Tuning an antibody against a Parabasalia nitroreductase family protein

This site asks an antibody to handle mixed chemistry. Acidic and basic side chains sit among histidines and hydrophobic patches on a largely helical surface, so a binder must cover the greasy parts while finding partners for any polar groups it buries. The target is a nitroreductase family protein from Parabasalia, possibly just one domain of it. All structures and outcomes here come from a computer model and, though plausible, are untested by experiment.

Target sequence: MDVLLKRRSVRMFDPNFNIPREDLEKIMTAAQNYPCSYGRQEVDFVVCTNKELLQNLSDQLHHNIPEFEHYLDNRIAELHVKQTIWCDATCVVFLVSNKTKNFHADSKEMNMGEAGMSVIAAAEALGYNTLPVLMPANPAASEFTAKALNIPKEDLGLSIALGKALPEWKDHLQEKEIKSNVKYIE

Starting antibody Fv: VH: EVQLQQSGPELVKPGASVKISCKASGYDFASSSTNWVKQSHGKSLEWIGDILPFDDIISYNQKFKARATLTVDKSSSTAYMELRSLTSEDSAVYYCVKTYYNFKGNRVEDVWGTGTTVTVSS VL: DIVMTQSPASLAVSLGQRATISCRASKSVKFDSYNFLHWYQQKPGQPPKLLIYLGSNLQSGVPVRFSGSGSGTDFTLNIHPVEEEDVATYYCQHVYRPPKTFGSGTKLEIK

Predicted starting complex, target first:
């Protein structure tokens, strides 16, 4: 319960913090148990801890896509991150469609959401921080991302940054405002 | 061309609240923070806080945090600052400020509202 | 909080001479190659106007007689040659992290 109620996305990661491989394996084992239709497991996971690859990809997306440049320049100004897409995170989990099992496009995004939340919950339960990021799969960005990961661009989905927040991130924390409604039909 | 239109002057009693609006016209509202700055007559500038709509980030100067609330309405490109429990020390001109950075292009666009005068009767 | 110490509080300079205004941050305001410090000019009845951004970059439309220098904690605004239209109050501000504090200001007058 606390993971779901207390979790907030982090946008200032410690660039020098590396999640131990043992913990990454625990997170990914838990995430592989995400709910999916008929147990087909139509989402695969690509775990990247290659900081140079992440930095180079972030720079390509930041500087070659005018729409992104505006937002990410202001992210530098406000948050002082060098790797702007994932905010200096040292680990990124990319969700990827499994072509052999992806027969109906209408469930792809639902499966991505379920798998993504499983990564988030597992990482947060172990005391790590997370940030879901869709920009790398955006139509303007997907060809850069696909080339960097050697994955077909049509298979790309959500990415999840994993790491530890810098202490300074507390200066940006605030209580979450709940805007959604709950209706009971009895 | 970006312009910031602030709401008009406010005359209020001690203990009341004021909510100042700052409407951006022209450029992309969500991509930069809106900062709020207080200037008392004959005194220096005080940063109150900012809000960055793209990342849903709000930051406050601790001096104002208990009494200030920053919000945005993205659909109308309008930022708001509410200041509560007013005293005579809150009588000032309040500015909204947006700064747009383009680091690769070595450009900055810095836009100030015309200011909103708040007078708290003592 | 990062405290900005600005000096002098007032400065009287002859036309055509150099005005030098100092701003010191209690902690470094540098990230990577960027110094997160701005210089502003304010004339009575007007909002502040950006002169120098990120320590040393001249804002578009600002005369070249204005220049900024320094890095990390120590920053300087220079005005050379000083002209009558430069009579104003000058502020530094760091924008490194919350709170984004201003210096106390420097009133420039012509001798």
């Amino acid at each position: 319960m606390d993971v779901l109620l207390k979790r907030r996305s982090v946008r200032m990661f410690d660039p020098n913090f590396n999640i131990p491989r043992e913990d990454l394996e625990k997170i990914m084992t838990a995430a592989q148990n995400y709910p999916c239709s008929y147990g087909r497991q139509e989402v695969d996971f690509v775990v990247c801890t290659n900081k140079e690859l992440l930095q180079n990809l972030s720079d390509q997306l930041h500087h070659n896509i005018p729409e992104f440049e505006h937002y990410l320049d202001n992210r530098i100004a406000e948050l002082h991150v060098k790797q702007t897409i994932w905010c200096d995170a040292t680990c990124v989990v990319f969700l990827v469609s499994n072509k052999t099992k992806n027969f109906h496009a209408d469930s792809k995004e639902m499966n991505m959401g379920e798998a993504g939340m499983s990564v988030i919950a597992a990482a947060e339960a172990l005391g790590y921080n997370t940030l879901p990021v869709l920009m790398p799969a955006n139509p303007a960005a997907s060809e850069f991302t696909a080339k960097a990961l050697n994955i077909p661009k049509e298979d790309l989905g959500l990415s999840i940054a994993l790491g530890k927040a810098l202490p300074e991130w507390k200066d940006h924390l605030q209580e979450k405002e709940i805007k959604s409604n709950v209706k009971y039909i009895e | 061309e970006v312009q910031l239109q602030q709401s008009g002057p406010e005359l209020v009693k001690p203990g009341a609240s004021v909510k100042i609006s700052c409407k951006a016209s022209g450029y992309d509202f969500a991509s930069s923070s809106t900062n709020w700055v207080k200037q008392s007559h004959g005194k220096s500038l005080e940063w109150i806080g900012d809000i960055l709509p793209f990342d849903d980030i709000i930051s406050y100067n601790q001096k104002f945090k208990a009494r200030a609330t920053l919000t945005v309405d993205k659909s109308s490109s309008t930022a708001y600052m509410e200041l509560r429990s007013l005293t005579s020390e809150d009588s000032a001109v309040y500015y909204c400020v947006k700064t747009y950075y383009n680091f690769k292009g070595n450009r900055v666009e810095d836009v100030w509202g015309t200011g909103t005068t708040v007078t708290v009767s003592s | 909080d990062i405290v900005m110490t600005q000096s002098p509080a007032s400065l009287a300079v002859s036309l055509g001479q150099r005005a030098t205004i100092s701003c010191r941050a209690s902690k470094s305001v540098k990230f990577d190659s960027y110094n997160f410090l701005h210089w502003y000019q304010q004339k009575p009845g007007q909002p502040p106007k950006l002169l120098i951004y990120l320590g040393s970059n001249l804002q578009s439309g600002v005369p070249v007689r204005f220049s900024g220098s320094g890095s990390g904690t120590d920053f300087t605004l220079n005005i050379h040659p000083v002209e009558e239209e430069d009579v104003a109050t000058y502020y530094c501000q760091h924008v490194y992290r919350p709170p984004k504090t201003f210096g106390s200001g420097t009133k420039l007058e012509i001798k």

H: and L: mark the antibody's heavy and light chains, and unprefixed residues belong to the target. Numbering runs sequentially along each chain. Each candidate is built on the current lead and compared with it, beginning with the starting antibody.

The first candidate combines H:I57L with H:Y101I and is a better predicted binder. H:Leu57 keeps the isoleucine's contacts with Leu79 and Trp169 but lets go of His172. H:Ile101 gives up the tyrosine's hold on Ala77 and only grazes Asp73, whose hydrogen bond passes from the H:Phe103 backbone to H:Tyr100. Neither new side chain adds much, so the benefit may lie in how the neighbours settle. Both mutations carry forward.

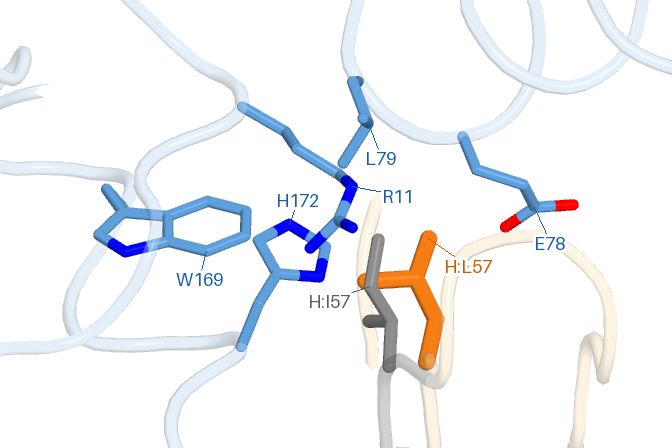
H:I57L near Leu79, Trp169 and His172, with the old side chain gray, the new one orange and target residues blue. These views use one predicted model apiece and draw its polar contacts as dashes; the description keeps to bonds found in a majority of the models.

With H:S33T, H:S59H and L:F31W, computed binding goes up. H:Thr33 rests against Glu78 and hydrogen-bonds to it, while H:His59 does the same with His172; the serines scarcely reached either. L:Trp31 retains the phenylalanine's contacts with His80, Val81 and Lys82, extends to Ile76 and hydrogen-bonds to the His80 backbone. Each side chain offers more surface along with a polar group, so any could contribute. This becomes the current lead.

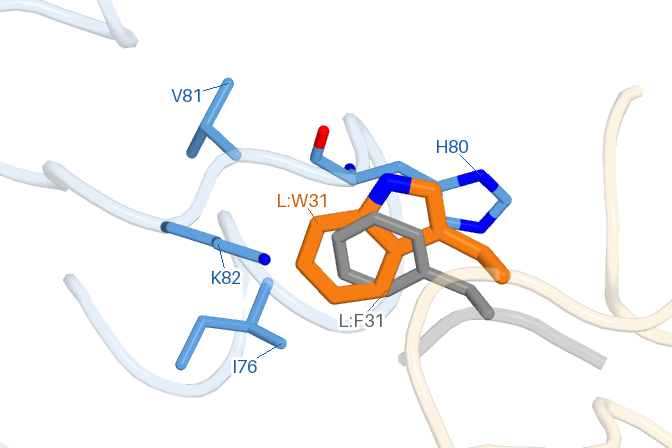
L:F31W beside Ile76, His80, Val81 and Lys82.

H:F54L, H:Y100F and L:P98E leave the score about level. H:Leu54 covers Tyr71 as the phenylalanine did. H:Phe100 stays against His70 and Asp73 but has no hydroxyl for the aspartate, which bonds to H:Asn102 instead. L:Glu98 brings a negative charge near Glu78, and H:Thr33 loses its hydrogen bond there. A new one from H:Ser32 to His70 may help offset this. The lead stands.

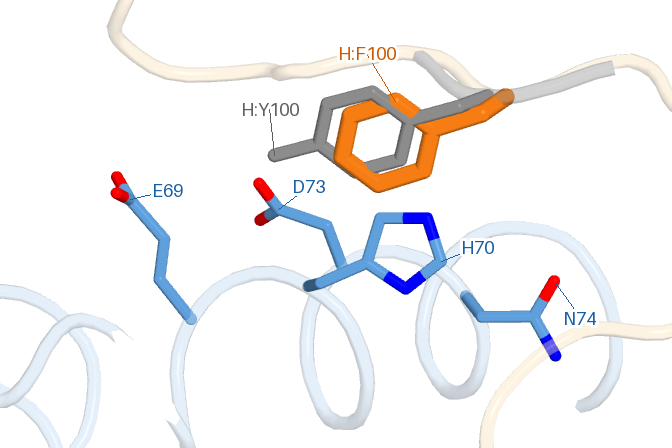
H:Y100F with His70 and Asp73.

Pairing H:D55Y with H:K104L is expected to reduce affinity, and neither is kept. H:Asp55 forms salt bridges with Arg11 and Arg75. Tyrosine still touches both and hydrogen-bonds to Arg75, but cannot balance their charge. H:Leu104 lies against His63 just as the lysine did, which makes the missing carboxylate the likelier cause.

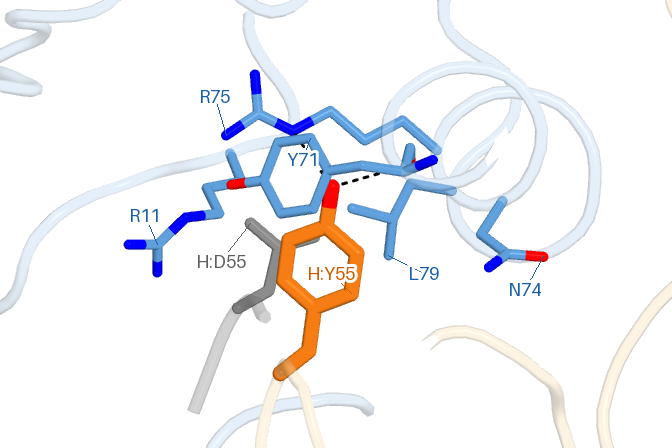
H:D55Y among Arg11, Tyr71 and Arg75.

A candidate carrying H:S31F, H:F54S and H:I58F is an about equally good predicted binder, so the lead is unchanged. H:Phe31 keeps Tyr71 and trades contact with His70 for a backbone hydrogen bond to Asn74. Even the small H:Ser54 reaches Tyr71, suggesting that no ring is needed there. H:Phe58 adds packing against Gln174 to an existing backbone bond, while H:Thr33 and H:Leu52 ease away from Glu78.

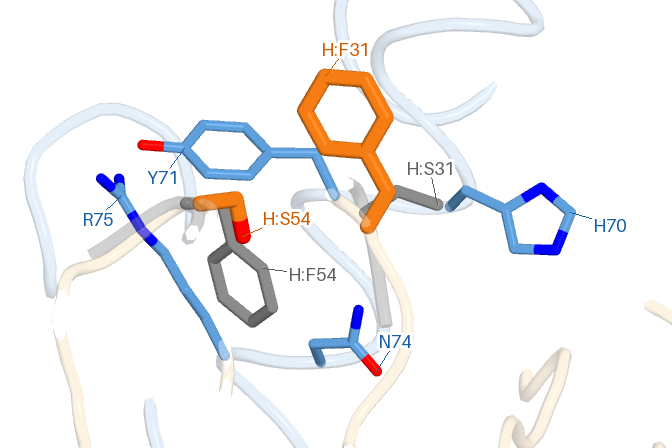
H:S31F and H:F54S near His70, Tyr71 and Asn74.

The combination of H:S31G, H:F54M and H:D56S is superior by the score. The mutated residues themselves hardly explain it: H:Gly31 retreats from His70 and Tyr71, H:Met54 takes over the Tyr71 contact, and H:Ser56 loses a backbone bond to Gln174. Nearby, however, H:Ser32 bonds to His70, the H:Thr33 backbone bonds to Asn74, and H:Leu57 meets Gln174. Glycine may let the first heavy-chain loop settle differently. All three mutations enter the current lead.

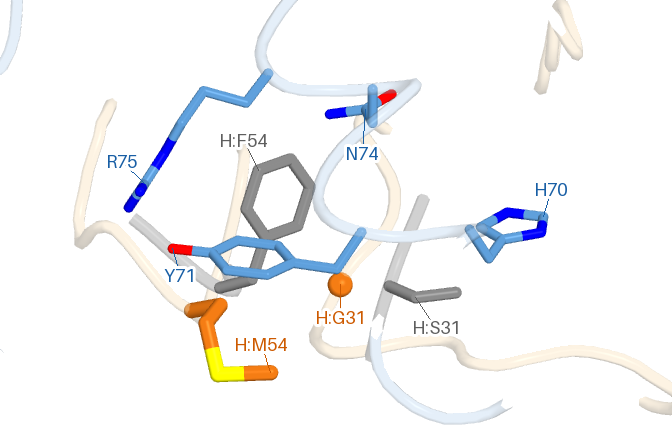
H:S31G and H:F54M beside His70, Tyr71 and Asn74.

Computed binding goes down with H:S32T, H:I101G and L:Y96H, which are dropped. H:Thr32 fails to keep the serine's bond to His70, perhaps because its methyl group fits badly. L:His96 swaps the tyrosine's packing on His80 for an added hydrogen bond. H:Gly101 is as marginal a contact as the isoleucine, but may loosen its loop, since H:Phe103 slips off Asp73.

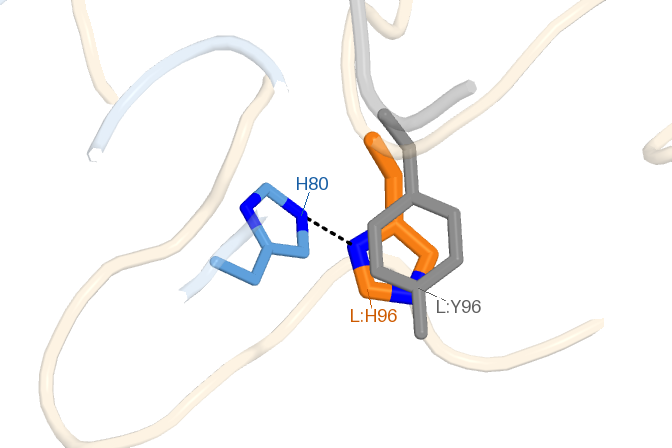
L:Y96H next to His80.

H:Y27L plus H:I58H makes no appreciable difference to predicted affinity and is not adopted. H:Tyr27 only brushed His70, so leucine has little to lose. H:His58 adds a side-chain hydrogen bond to Gln174, while H:Ser32 loses its bond to His70. As with phenylalanine, a new side chain at H:58 leaves the backbone bond to Gln174 intact.

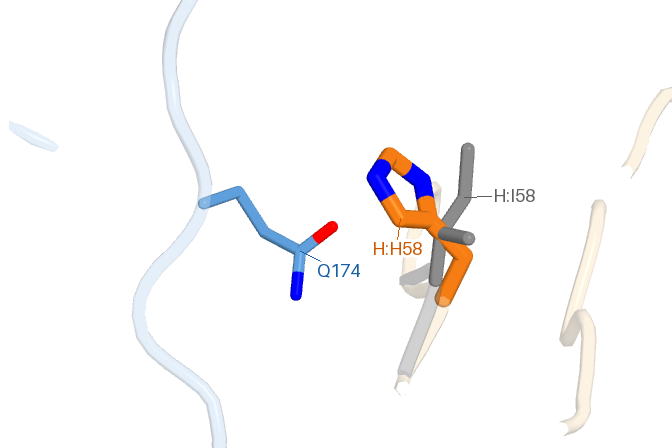
H:I58H next to Gln174.

Next come H:D55S, H:S56A and H:I101L, giving a poorer predicted binder that is set aside. H:Ser55 still touches Tyr71 but forfeits the aspartate's hydrogen bond to it and the salt bridges to Arg11 and Arg75. H:Ala56 and H:Leu101 remain peripheral, like the residues they replace. Charge again looks important, although H:Ser32 and H:Thr33 also lose hydrogen bonds.

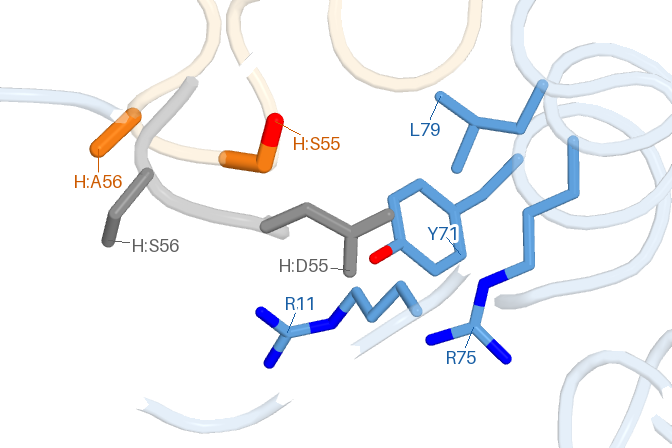
H:D55S and H:S56A near Arg11, Tyr71 and Arg75.

With H:D28T and H:Y100L, computed binding holds steady, and the lead stays. H:Thr28 settles against His70, which the aspartate only skimmed. H:Leu100 loses the tyrosine's packing on His70 and Asp73 along with its hydrogen bond. Either those contacts are worth less than they appear, or the threonine compensates.

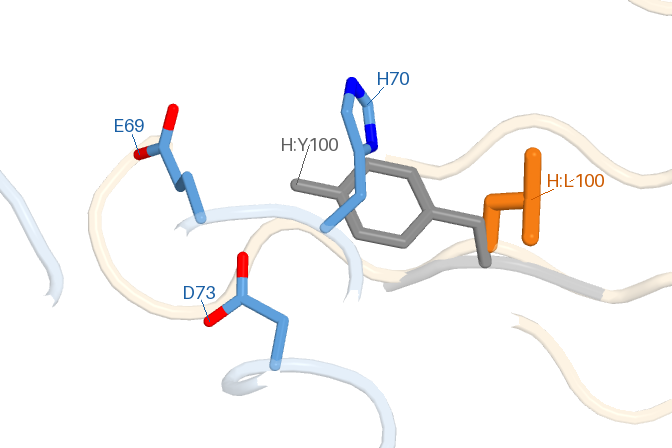
H:Y100L near His70 and Asp73.

The candidate with H:T33D, H:Y100F and L:V95L is inferior by the score and is discarded. H:Thr33 hydrogen-bonds to Asn74 and Glu78; aspartate loses those bonds and puts its own negative charge beside the glutamate. H:Phe100 keeps its packing without the Asp73 bond, and L:Leu95, like valine, hardly reaches Ala77. Since H:Y100F has already appeared in a neutral candidate, repulsion at H:33 is the leading suspect.

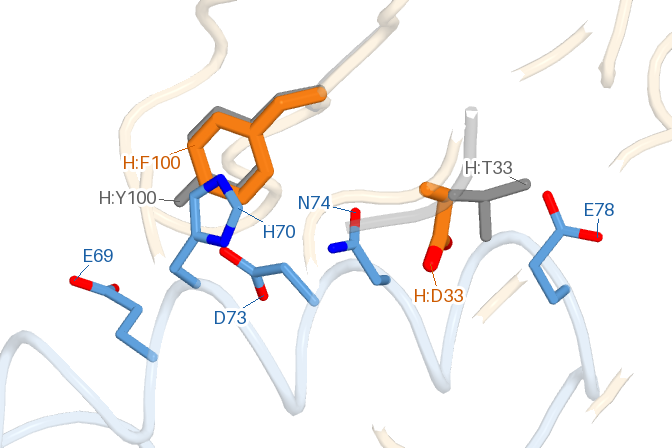
H:Y100F and H:T33D with His70, Asp73, Asn74 and Glu78.

Together, H:S32I, H:S56I and H:T99E are expected to reduce affinity, so the lead remains. H:Ile32 presses against His70 but cannot hydrogen-bond to it. H:Ile56 stays at the fringe near Gln174, and H:Glu99 loses the threonine's faint contact with Asn74. H:Thr33 meanwhile comes away from Glu78 and loses its backbone bond to Asn74, possibly displaced by its bulkier neighbour.

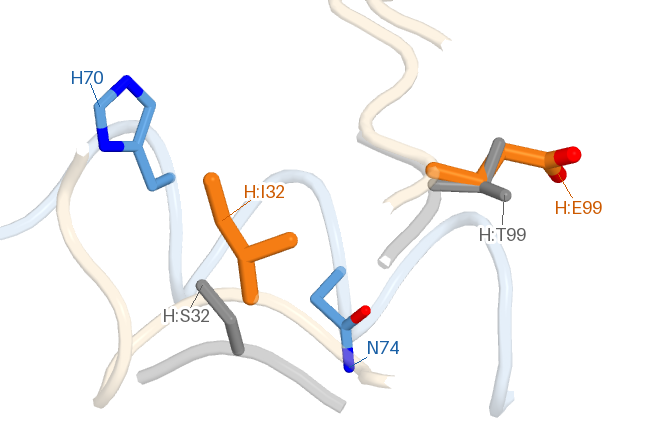
H:S32I and H:T99E near His70 and Asn74.

H:Y27H, H:Y100A and H:F103K produce a much poorer predicted binder, and none is retained. H:Phe103 spreads across Asp73, Ile76 and Ala77; lysine keeps only Ile76 and reaches out to Asp59 for a salt bridge. H:Ala100 touches His70 but loses Asp73, and H:His27 makes no lasting contact. Earlier changes at H:27 and H:100 were tolerated, so the loss of the H:103 ring probably matters most, though H:Ser32 and H:Thr33 shed hydrogen bonds too.

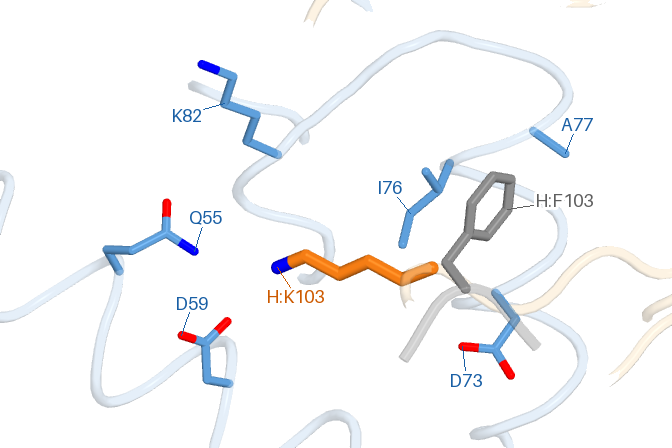
H:F103K with Asp59, Asp73, Ile76 and Ala77.

Introducing H:S32Y and H:K104Q sends computed binding down, leaving the lead in place. H:Tyr32 replaces the hydrogen bond to His70 with packing, and H:Thr33 again loses its backbone bond to Asn74. H:Gln104 keeps the His63 contact and adds a hydrogen bond, while the salt bridge from L:Arg97 to Asp171 disappears. Crowding at H:32 would fit all three larger residues tried there.

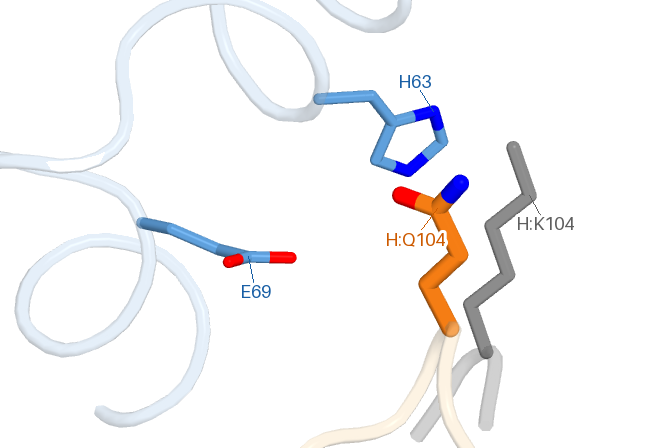
H:K104Q near His63 and Glu69.

The set H:H59S, H:E109Q and L:W31F is far inferior by the score and is not kept. It undoes two earlier mutations: H:Ser59 loses the histidine's packing and hydrogen bond with His172, and L:Phe31 no longer reaches Ile76. H:109 has no stable target contact with either side chain. This supports the value of H:His59 and L:Trp31 as a pair, without separating them.

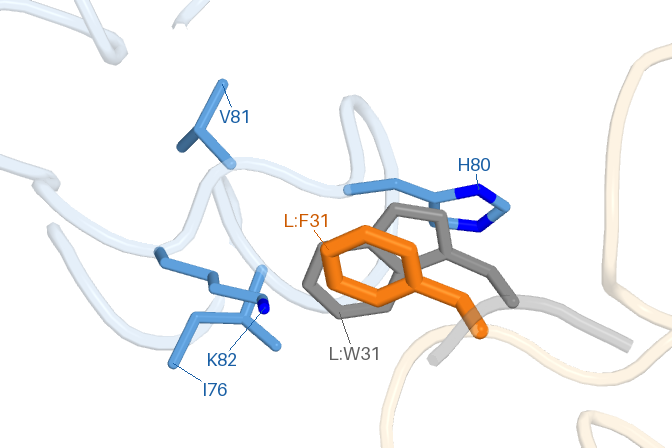
L:W31F beside Ile76, His80, Val81 and Lys82.

Predicted affinity is essentially unchanged by H:K98E, H:Y100F and L:P98M, so the lead holds. H:Glu98 loses the lysine's glancing contact with His70, and L:Met98 skims Asp171 where proline skimmed His172. H:Phe100 keeps only His70. H:Asn102 gains a bond to Glu69 as H:Thr33 loses its Glu78 bond and its backbone bond to Asn74, so losing those need not be costly in every setting.

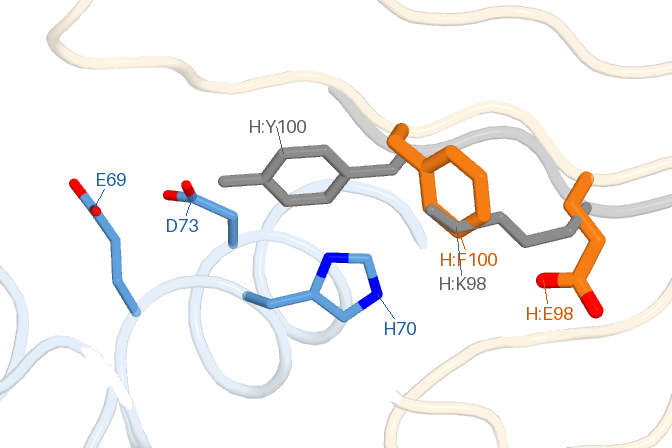
H:Y100F and H:K98E near Glu69, His70 and Asp73.

H:G31R, H:D55N and L:W31N are expected to reduce affinity sharply, and are dropped. H:Asn55 resembles aspartate in shape but lacks its charge, and it detaches from Arg11, Tyr71 and Arg75. L:Asn31 bonds to the His80 backbone but gives up the tryptophan's broad packing from Ile76 to Lys82. H:Arg31 gains a backbone bond to Asn74 while H:Thr33 loses its hold there. Weakening two apparent anchors at once plausibly explains the size of the fall.

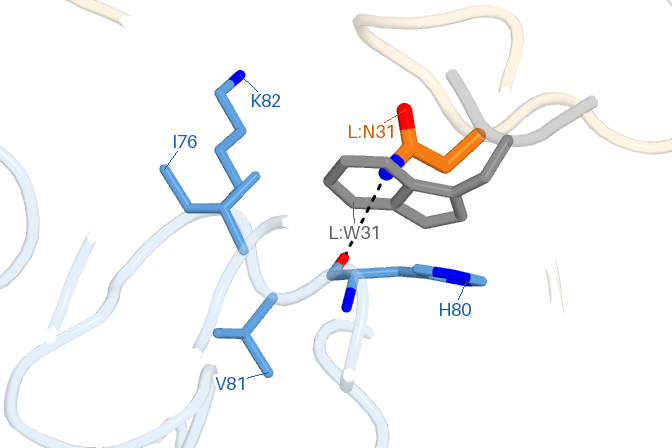
L:W31N beside Ile76, His80, Val81 and Lys82.

The best design overall is the sixth candidate, which carries H:S31G, H:S33T, H:F54M, H:D56S, H:I57L, H:S59H, H:Y101I and L:F31W. It is a far better predicted binder than the start, and its interface is modelled with confidence.

Final sequence: VH: EVQLQQSGPELVKPGASVKISCKASGYDFAGSTTNWVKQSHGKSLEWIGDILPMDSLIHYNQKFKARATLTVDKSSSTAYMELRSLTSEDSAVYYCVKTYINFKGNRVEDVWGTGTTVTVSS VL: DIVMTQSPASLAVSLGQRATISCRASKSVKWDSYNFLHWYQQKPGQPPKLLIYLGSNLQSGVPVRFSGSGSGTDFTLNIHPVEEEDVATYYCQHVYRPPKTFGSGTKLEIK

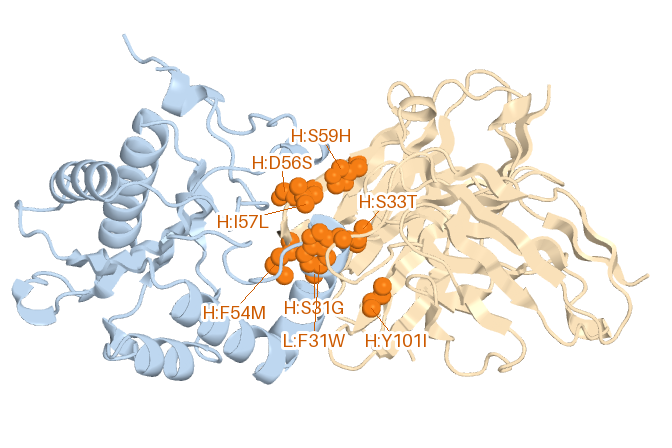
The final complex, with the target pale blue, the binder pale orange and side chains that differ from the start as orange spheres.

Mutations always came in groups, so the preferences of single positions are inferences. The predictions favor aspartate at H:55 facing Arg11 and Arg75, tryptophan at L:31 across Ile76, His80, Val81 and Lys82, histidine at H:59 against His172, and phenylalanine at H:103 over Ile76 and Ala77. They also favor small hydroxyl-bearing residues along the helix: serine at H:32 for His70, and threonine at H:33 for Asn74 and Glu78. L:Tyr96 and L:Phe36 support the interface at His80, as do salt bridges from L:Asp32 to Lys82, L:Arg97 to Asp171 and L:Lys100 to Glu78, although those bridging residues were never varied.

H:54, H:58, H:100 and L:98 appear more forgiving. The predictions argue against neutralizing H:55, enlarging H:32, placing an acid at H:33, or replacing the large rings at H:103 and L:31 with polar side chains, even when the replacement finds a new bond of its own.